Engineer: The target is a rhodanese domain-containing protein from Psittacicella, possibly just one domain of it: MSRLQQVKTISIQEVTKLLDENANICLFDMRTEDEYIAAHIPGAVHLTAENFHEEAEHFDENTMIIFYCYRGNASKVQALDLMAQGVENVYSMDGGITAWAKEGYQLVTG

The starting nanobody, numbered sequentially along its chain, is: QVQLQESGGGLVQAGGSLRLSCAASGSTDDIDRMGWYRQAPGKQREFVAISLFGVESSAGSVKGRFTISRDNAKNTVYLQMNSLEPEDTAVYYCNVDTEDGEYWGQGTQVTVSA

Modelled complex:
């Protein structure tokens, strides 16, 4: 099974730019539902199989699929898994929500 | 290496309050996240509260009753637990995340009697 490739990563700064531009992205929070509700990146969707499927109904070939977790490690595994399934435009956000918060970017509840 | 010491647990009647503390020592320069989790007998460990770079928030199930706070000078996080219910009975664990790893305390028992 040689499905694994080099993981594609994206910086928190590039993610903030994409969010500000209202770019064609989908940002998934891989942490638990309670952790997501307590604090998450604005516009992020909590990753479940159902939520991924619902968002995926709107993906096109240009949609950037971006995963984040606490520090960017588990999200690399998730991105590689999707790439092994043939999804090309998948990224892991470097540093996760920890780096995001450390740089002072906004977090929301709910 | 980071060492964690929880304190403040115990037995309390429903409606009562407790304040948990968790002091971090050792290589504490790179602590990013401090938080609280709990595990009741026969259940999975669940998130309670987080302190992450000035963001302090609690799980929905304890929101309004539990408040996390953090003293960065002492590398200590607190959990103020008010309006306690028997369902809050659990071992409460301090959790700390640093650049070199995640650390867990040994836990402190909180028991809430009817």
């Amino acid at each position: 099974m040689s499905r694994l490739q080099q993981v594609k990563t994206i910086s928190i700064q590039e993610v903030t730019k994409l969010l500000d531009e209202n770019a064609n992205i989908c940002l998934f929070d891989m942490r638990t539902e309670d952790e997501y509700i307590a604090a998450h990146i604005p516009g992020a969707v909590h990753l479940t199989a159902e939520n991924f499927h619902e968002e995926a109904e709107h993906f096109d070939e240009n949609t950037m699929i971006i995963f984040y977790c606490y520090r960017g490690n588990a999200s690399k595994v998730q991105a590689l898994d999707l790439m092994a399934q043939g999804v090309e435009n998948v990224y892991s956000m470097d540093g996760g929500i920890t780096a995001w918060a450390k740089e002072g970017y906004q977090l929301v509840t709910g | 290496q980071v060492q964690l010491q929880e304190s403040g647990g115990g037995l309390v009647q429903a409606g009562g309050s407790l304040r948990l503390s968790c002091a971090a020592s050792g290589s504490t320069d790179d602590i990013d996240r401090m938080g609280w989790y709990r595990q009741a007998p026969g259940k999975q460990r669940e998130f309670v509260a987080i302190s992450l770079f000035g963001v302090e928030s609690s799980a929905g199930s304890v929101k309004g009753r539990f408040t996390i706070s953090r003293d960065n000078a002492k590398n200590t996080v607190y959990l103020q637990m008010n309006s306690l219910e028997p369902e809050d009975t659990a071992v409460y664990y301090c959790n700390v995340d640093t650049e070199d790893g995640e650390y867990w305390g040994q836990g402190t028992q909180v028991t809430v009697s009817a």

Analyst: All structures and binding effects here are computed, and only experiments could confirm them.

Engineer: What happens with I50->W in the nanobody's CDR2 and T98->Y in its CDR3?

Analyst: I50 rests against target Y70, and binder T98 hydrogen-bonds through its backbone to target R71. The pair is predicted to be severely damaging, and no reliable binding pose emerges. Two large rings may crowd the interface, but their effects can't be separated.

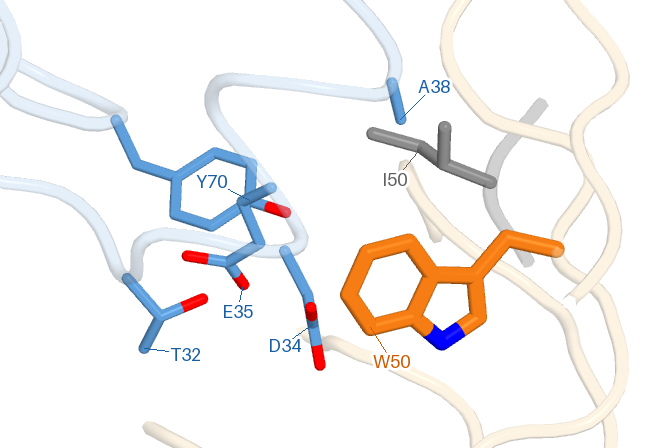
I50->W near target E35, A38 and Y70, with the old side chain gray, the new one orange and target residues blue. Dashes in these pictures mark polar contacts in a single prediction; the text goes by what most predictions agree on, which may be fewer bonds.

Engineer: And R33->F in CDR1, with I50->V?

Analyst: Both original residues lean on target Y70. The calculation strongly disfavors this mutant and cannot place it with confidence. Removing a charge and shortening an aliphatic side chain may spoil the fit around that tyrosine.

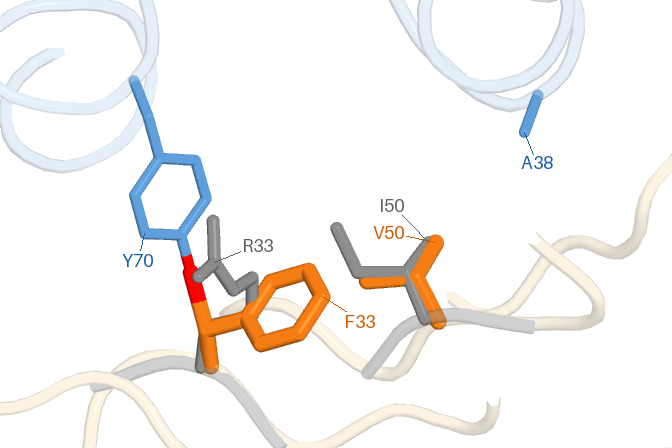
R33->F and I50->V beside target A38 and Y70.

Engineer: What about D32->R, R33->Y and S57->G?

Analyst: In CDR1, D32 forms a salt bridge with target R71 and touches target T98, while R33 meets target Y70. S57, in CDR2, lies against target A38 and hydrogen-bonds to its backbone. This is predicted to be very damaging, with no dependable pose. Putting a positive charge opposite R71 is a plausible cause, though it isn't isolated.

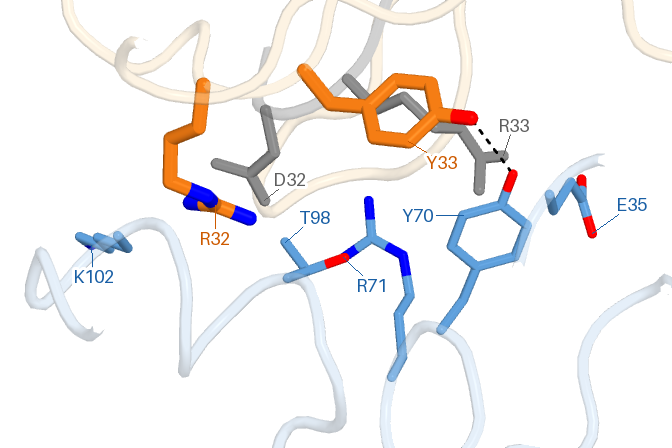
D32->R and R33->Y with target Y70, R71 and T98.

Engineer: Suppose R33->Y comes with L52->Y instead?

Analyst: R33 contacts target Y70, and L52 in CDR2 covers target A101. The mutant is heavily disfavored, and its placement is uncertain. The rings may be too bulky here, but without a pose that remains a guess.

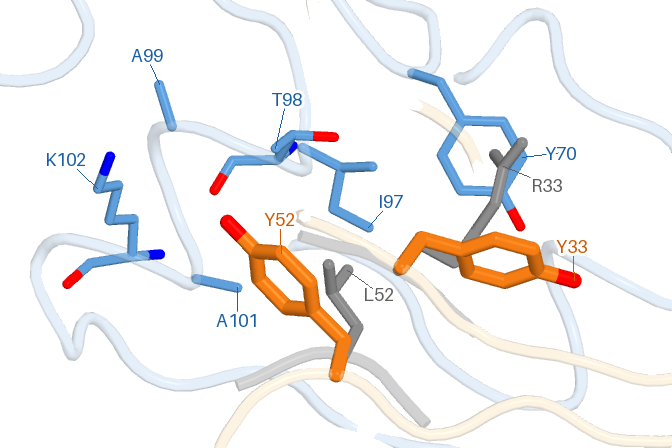
L52->Y and R33->Y laid onto the earlier design's pose, near target Y70, I97 and A101.

Engineer: How do F53->L, S57->F and T98->Y fare?

Analyst: F53 in CDR2 lies across target A101 and K102, S57 bonds to target A38, and binder T98 to target R71. The predicted damage is large, and no convincing complex forms. Losing one ring's packing or adding rings where small residues sat could each contribute.

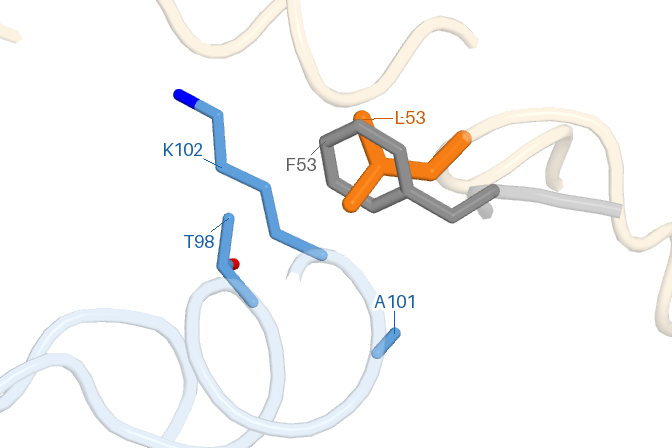
F53->L beside target T98, A101 and K102.

Engineer: What do L52->D and D97->N do?

Analyst: L52 touches target A101, and D97 in CDR3 lies along target R71 in a salt bridge. The calculation disfavors the pair, and the nanobody shifts. D52 pairs with target R31 and hydrogen-bonds to target Y70, while the neutral N97 only grazes target E35 and Y70. Binder R33 leaves Y70 for a salt bridge with E35, which loses its hydrogen bond from framework Y37. The new polar contacts apparently don't repay the lost ones.

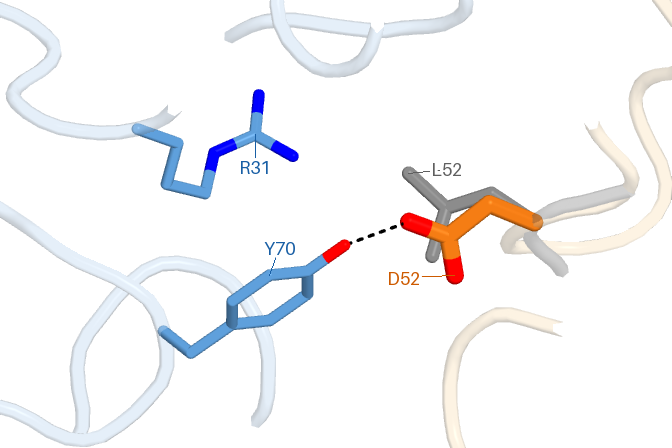
L52->D near target R31 and Y70, with the old binder laid onto the new pose.

Engineer: What if CDR3 takes D97->E, T98->L and E99->M?

Analyst: D97 and binder T98 both hold target R71, and E99 makes a salt bridge with target K102. The combination is predicted to be highly damaging and yields no trustworthy pose. Methionine can't replace E99's charge, and glutamate at 97 keeps the charge but changes its reach, so both pairings may suffer.

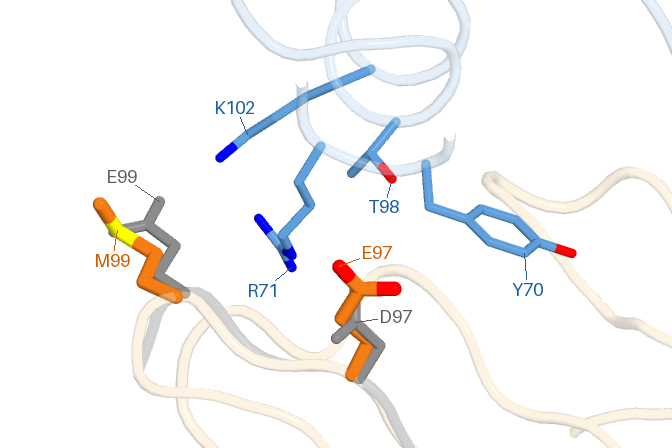
D97->E and E99->M laid onto the earlier design's pose, with target R71 and K102.

Engineer: And S57->G, S58->A and D97->L?

Analyst: S57 bonds to target A38, its neighbor S58 just brushes that residue, and D97 pairs with target R71. This mutant is sharply disfavored, with its binding mode unresolved. Leucine offers R71 no counter-charge, which may matter, though the serines change too. The starting design remains the current lead.

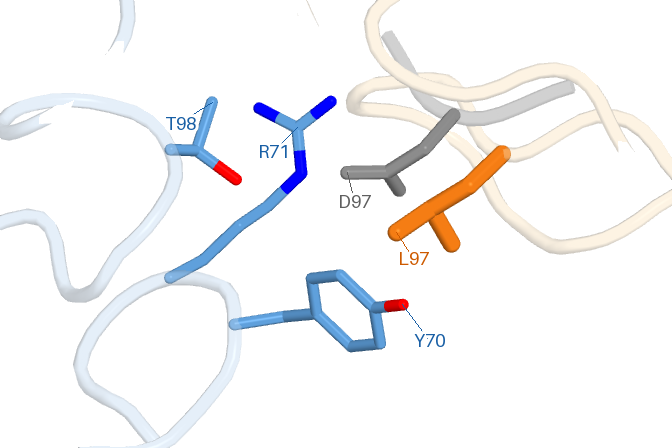
D97->L near target Y70, R71 and T98.

Engineer: How about F53->Y and V55->Y in CDR2?

Analyst: F53 covers target A101 and K102, and V55 touches target L107. The pair is predicted to be advantageous and becomes the current lead. Y53 keeps the phenylalanine's contacts, while Y55 stays against L107 and adds hydrogen bonds to the target backbone at Y105 and L107. Tyrosine may suit this area by combining a packing ring with a polar tip, although neither substitution is assessed alone.

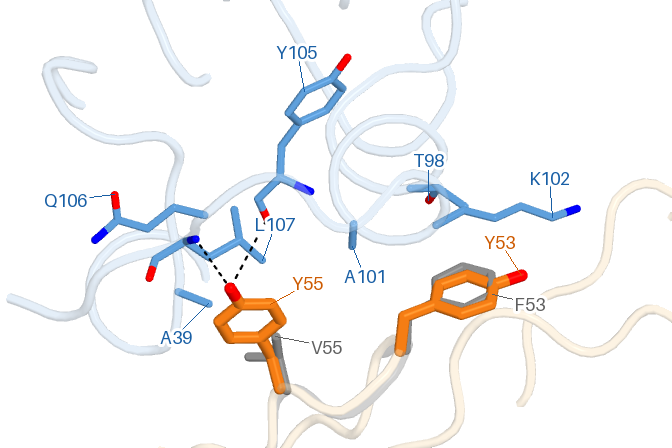
F53->Y and V55->Y with target A101, K102, Y105 and L107.

Engineer: On that lead, what do S57->N and D97->N give?

Analyst: S57 still bonds to target A38, and D97 to target R71. The calculation strongly disfavors them and settles on no pose. Asparagine has nearly the shape of aspartate, so the missing charge is a suspect, as is the extra bulk at 57.

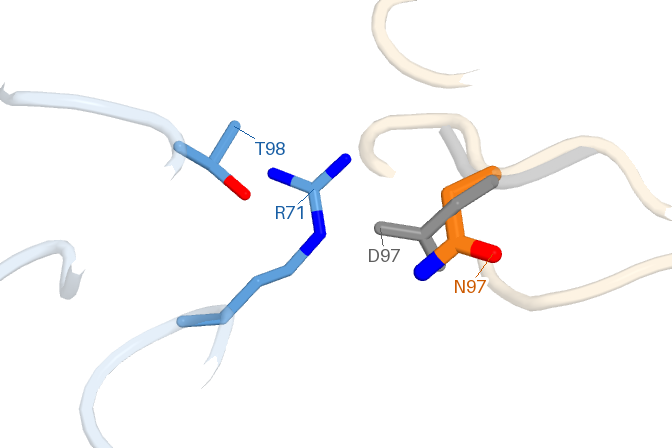
D97->N laid onto the earlier design's pose, beside target R71 and T98.

Engineer: What about I50->M with G54->K?

Analyst: I50 sits against target Y70, while G54 in CDR2 has no lasting target contact. This mutant is favored by the calculation, so both substitutions join the current lead. M50 keeps the Y70 contact, and K54 reaches target G104, hydrogen-bonding to its backbone. Binder L52 now also touches target I97, and Y55 meets target A101, though S57 loses its hydrogen bond. Flexible methionine may help the loop settle, or lysine's reach may supply the gain.

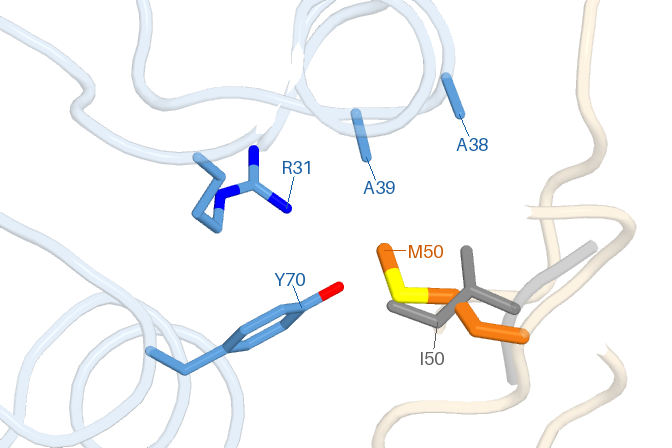
I50->M among target R31, A38, A39 and Y70.

Engineer: And Y53->S with Y55->K?

Analyst: Y53 lies on target A101 and K102. Y55 touches target A101 and L107 and bonds to the backbone of target Y105. Replacing both is predicted to be severely damaging, leaving no credible pose. Serine and lysine probably cover this largely nonpolar patch poorly.

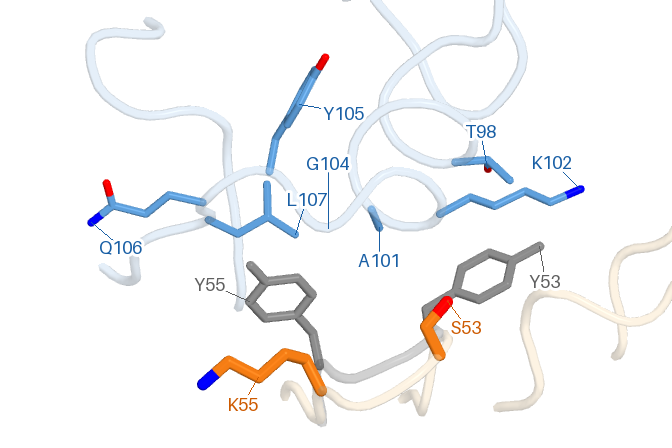
Y55->K and Y53->S laid onto the earlier design's pose, near target A101, K102, Y105 and L107.

Engineer: What comes of Y55->V, S57->G and D100->E?

Analyst: Y55 contacts target A101, Y105 and L107, S57 rests on target A38, and D100 in CDR3 has no consistent partner. The set is predicted to be advantageous and is carried into the current lead. The restored V55 touches L107, G57 only skims A38, and E100 stays unengaged. K54 loses target G104, but binder A59 regains target D34, and framework G60 hydrogen-bonds to D34 through its backbone.

Smaller side chains may let this stretch settle nearer D34, though the contacts don't fully explain the gain. Evidently Y55 is dispensable here, and the earlier losses involving S57->G may have come from its companion substitutions.

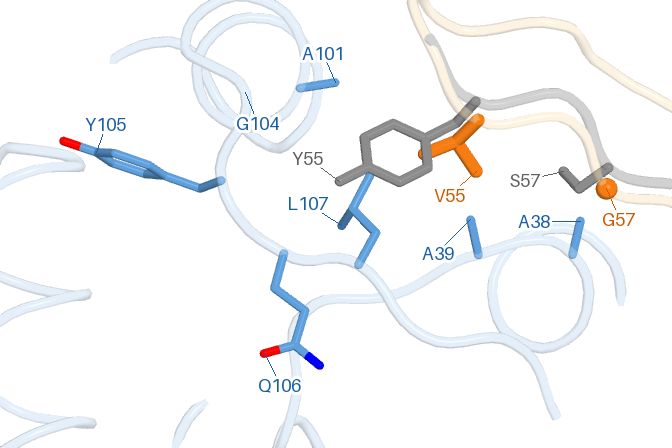
Y55->V and S57->G with target A38, A101, Y105 and L107.

Engineer: How do D32->F and D97->W compare?

Analyst: Both aspartates form salt bridges with target R71, and D32 also touches target T98. The mutant is heavily disfavored. F32 lies against those same residues and W97 against target Y70, but neither carries a charge. Binder E99 swings from target K102 to R71, and the hydrogen bonds from binder Y37 and T98 disappear. Aromatic packing seems a poor substitute for this polar network.

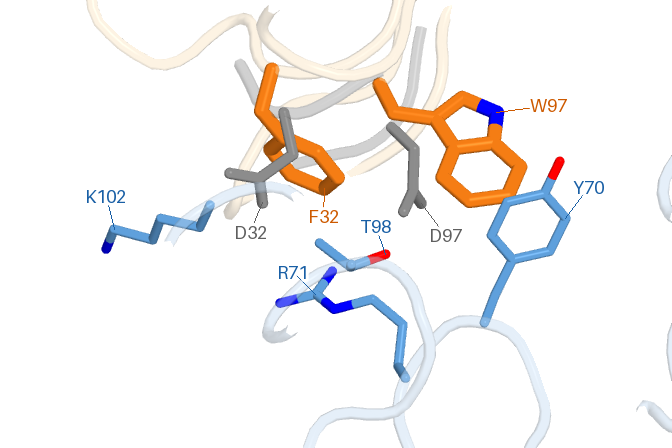
D32->F and D97->W around target Y70, R71, T98 and K102.

Engineer: What about R33->E and L52->I?

Analyst: R33 leans on target Y70, and L52 on target I97 and A101. The calculation predicts major damage. E33 hardly reaches Y70, and binder M50 also leaves it, moving to target A38 and A39. I52 keeps A101 but trades target I97 for target T98. Uncovering Y70 is a likely cost, though the altered branching at 52 may contribute.

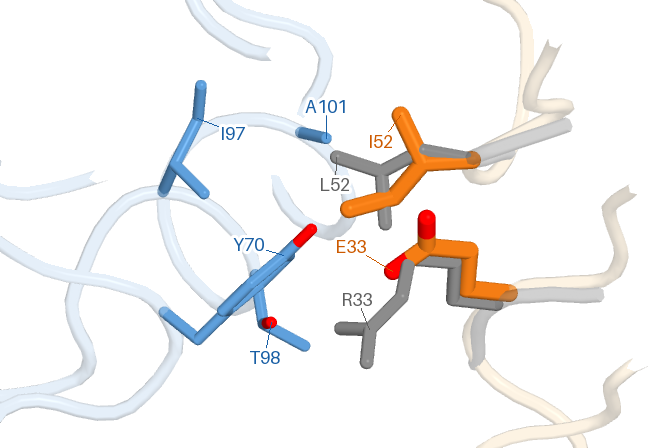
L52->I and R33->E near target Y70, I97, T98 and A101.

Engineer: And D32->S with G57->V?

Analyst: D32 pairs with target R71 and touches target T98, while G57 sits at the edge of target A38. This is strongly disfavored, and no pose is reliable. Serine gives up the salt bridge, and valine may crowd A38, so either could be responsible.

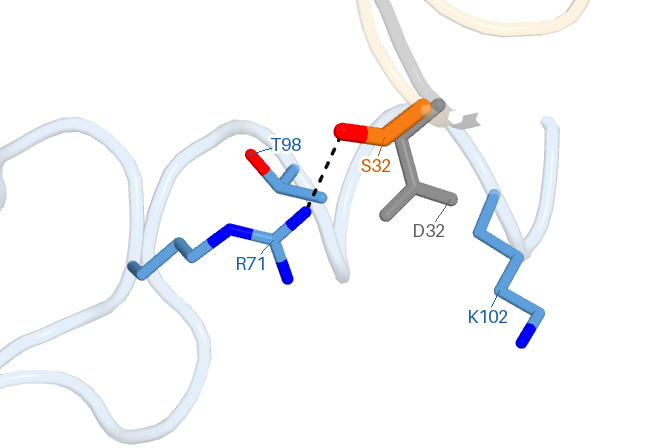
D32->S beside target R71, T98 and K102.

Engineer: Which design comes out best overall?

Analyst: The current lead, carrying I50->M, F53->Y, G54->K, S57->G and D100->E. It is predicted to be far better than the start, with a confidently modelled interface: QVQLQESGGGLVQAGGSLRLSCAASGSTDDIDRMGWYRQAPGKQREFVAMSLYKVEGSAGSVKGRFTISRDNAKNTVYLQMNSLEPEDTAVYYCNVDTEEGEYWGQGTQVTVSA

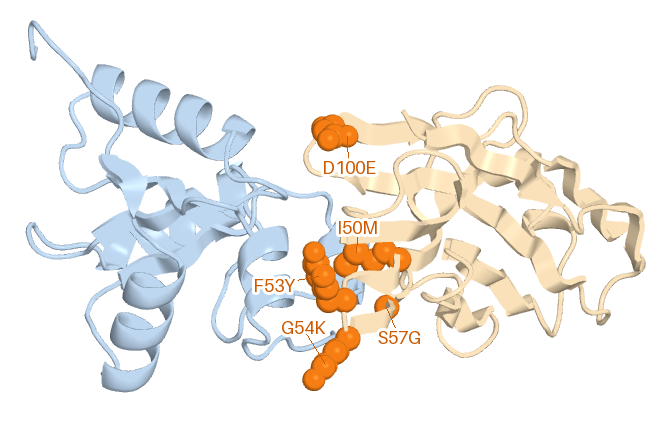
The whole final complex, with the target pale blue, the binder pale orange and side chains that differ from the start as orange spheres.

Engineer: So what does this target want from a binder?

Analyst: The predictions favor acidic side chains facing its basic ones: binder D32 and D97 at target R71, backed by binder T98's backbone hydrogen bond, and E99 at target K102. They favor covering target Y70 with R33 and an aliphatic residue such as methionine at 50.

In CDR2, they favor leucine at 52 against target I97 and A101, an aromatic ring at 53 over target A101 and K102, and valine or tyrosine at 55 against target L107. A small residue at 57 suits the space by target A38. Binder Y37, F47, A59 and G60 complete the interface along the target helix bearing D34, E35 and A38.

The calculation disfavors mutants that remove those acidic charges, replace R33 or L52, strip the ring from 53, or put bulky residues at 50, 57 or 98. Because substitutions always come in groups, these are patterns to avoid, and no single one is proven responsible.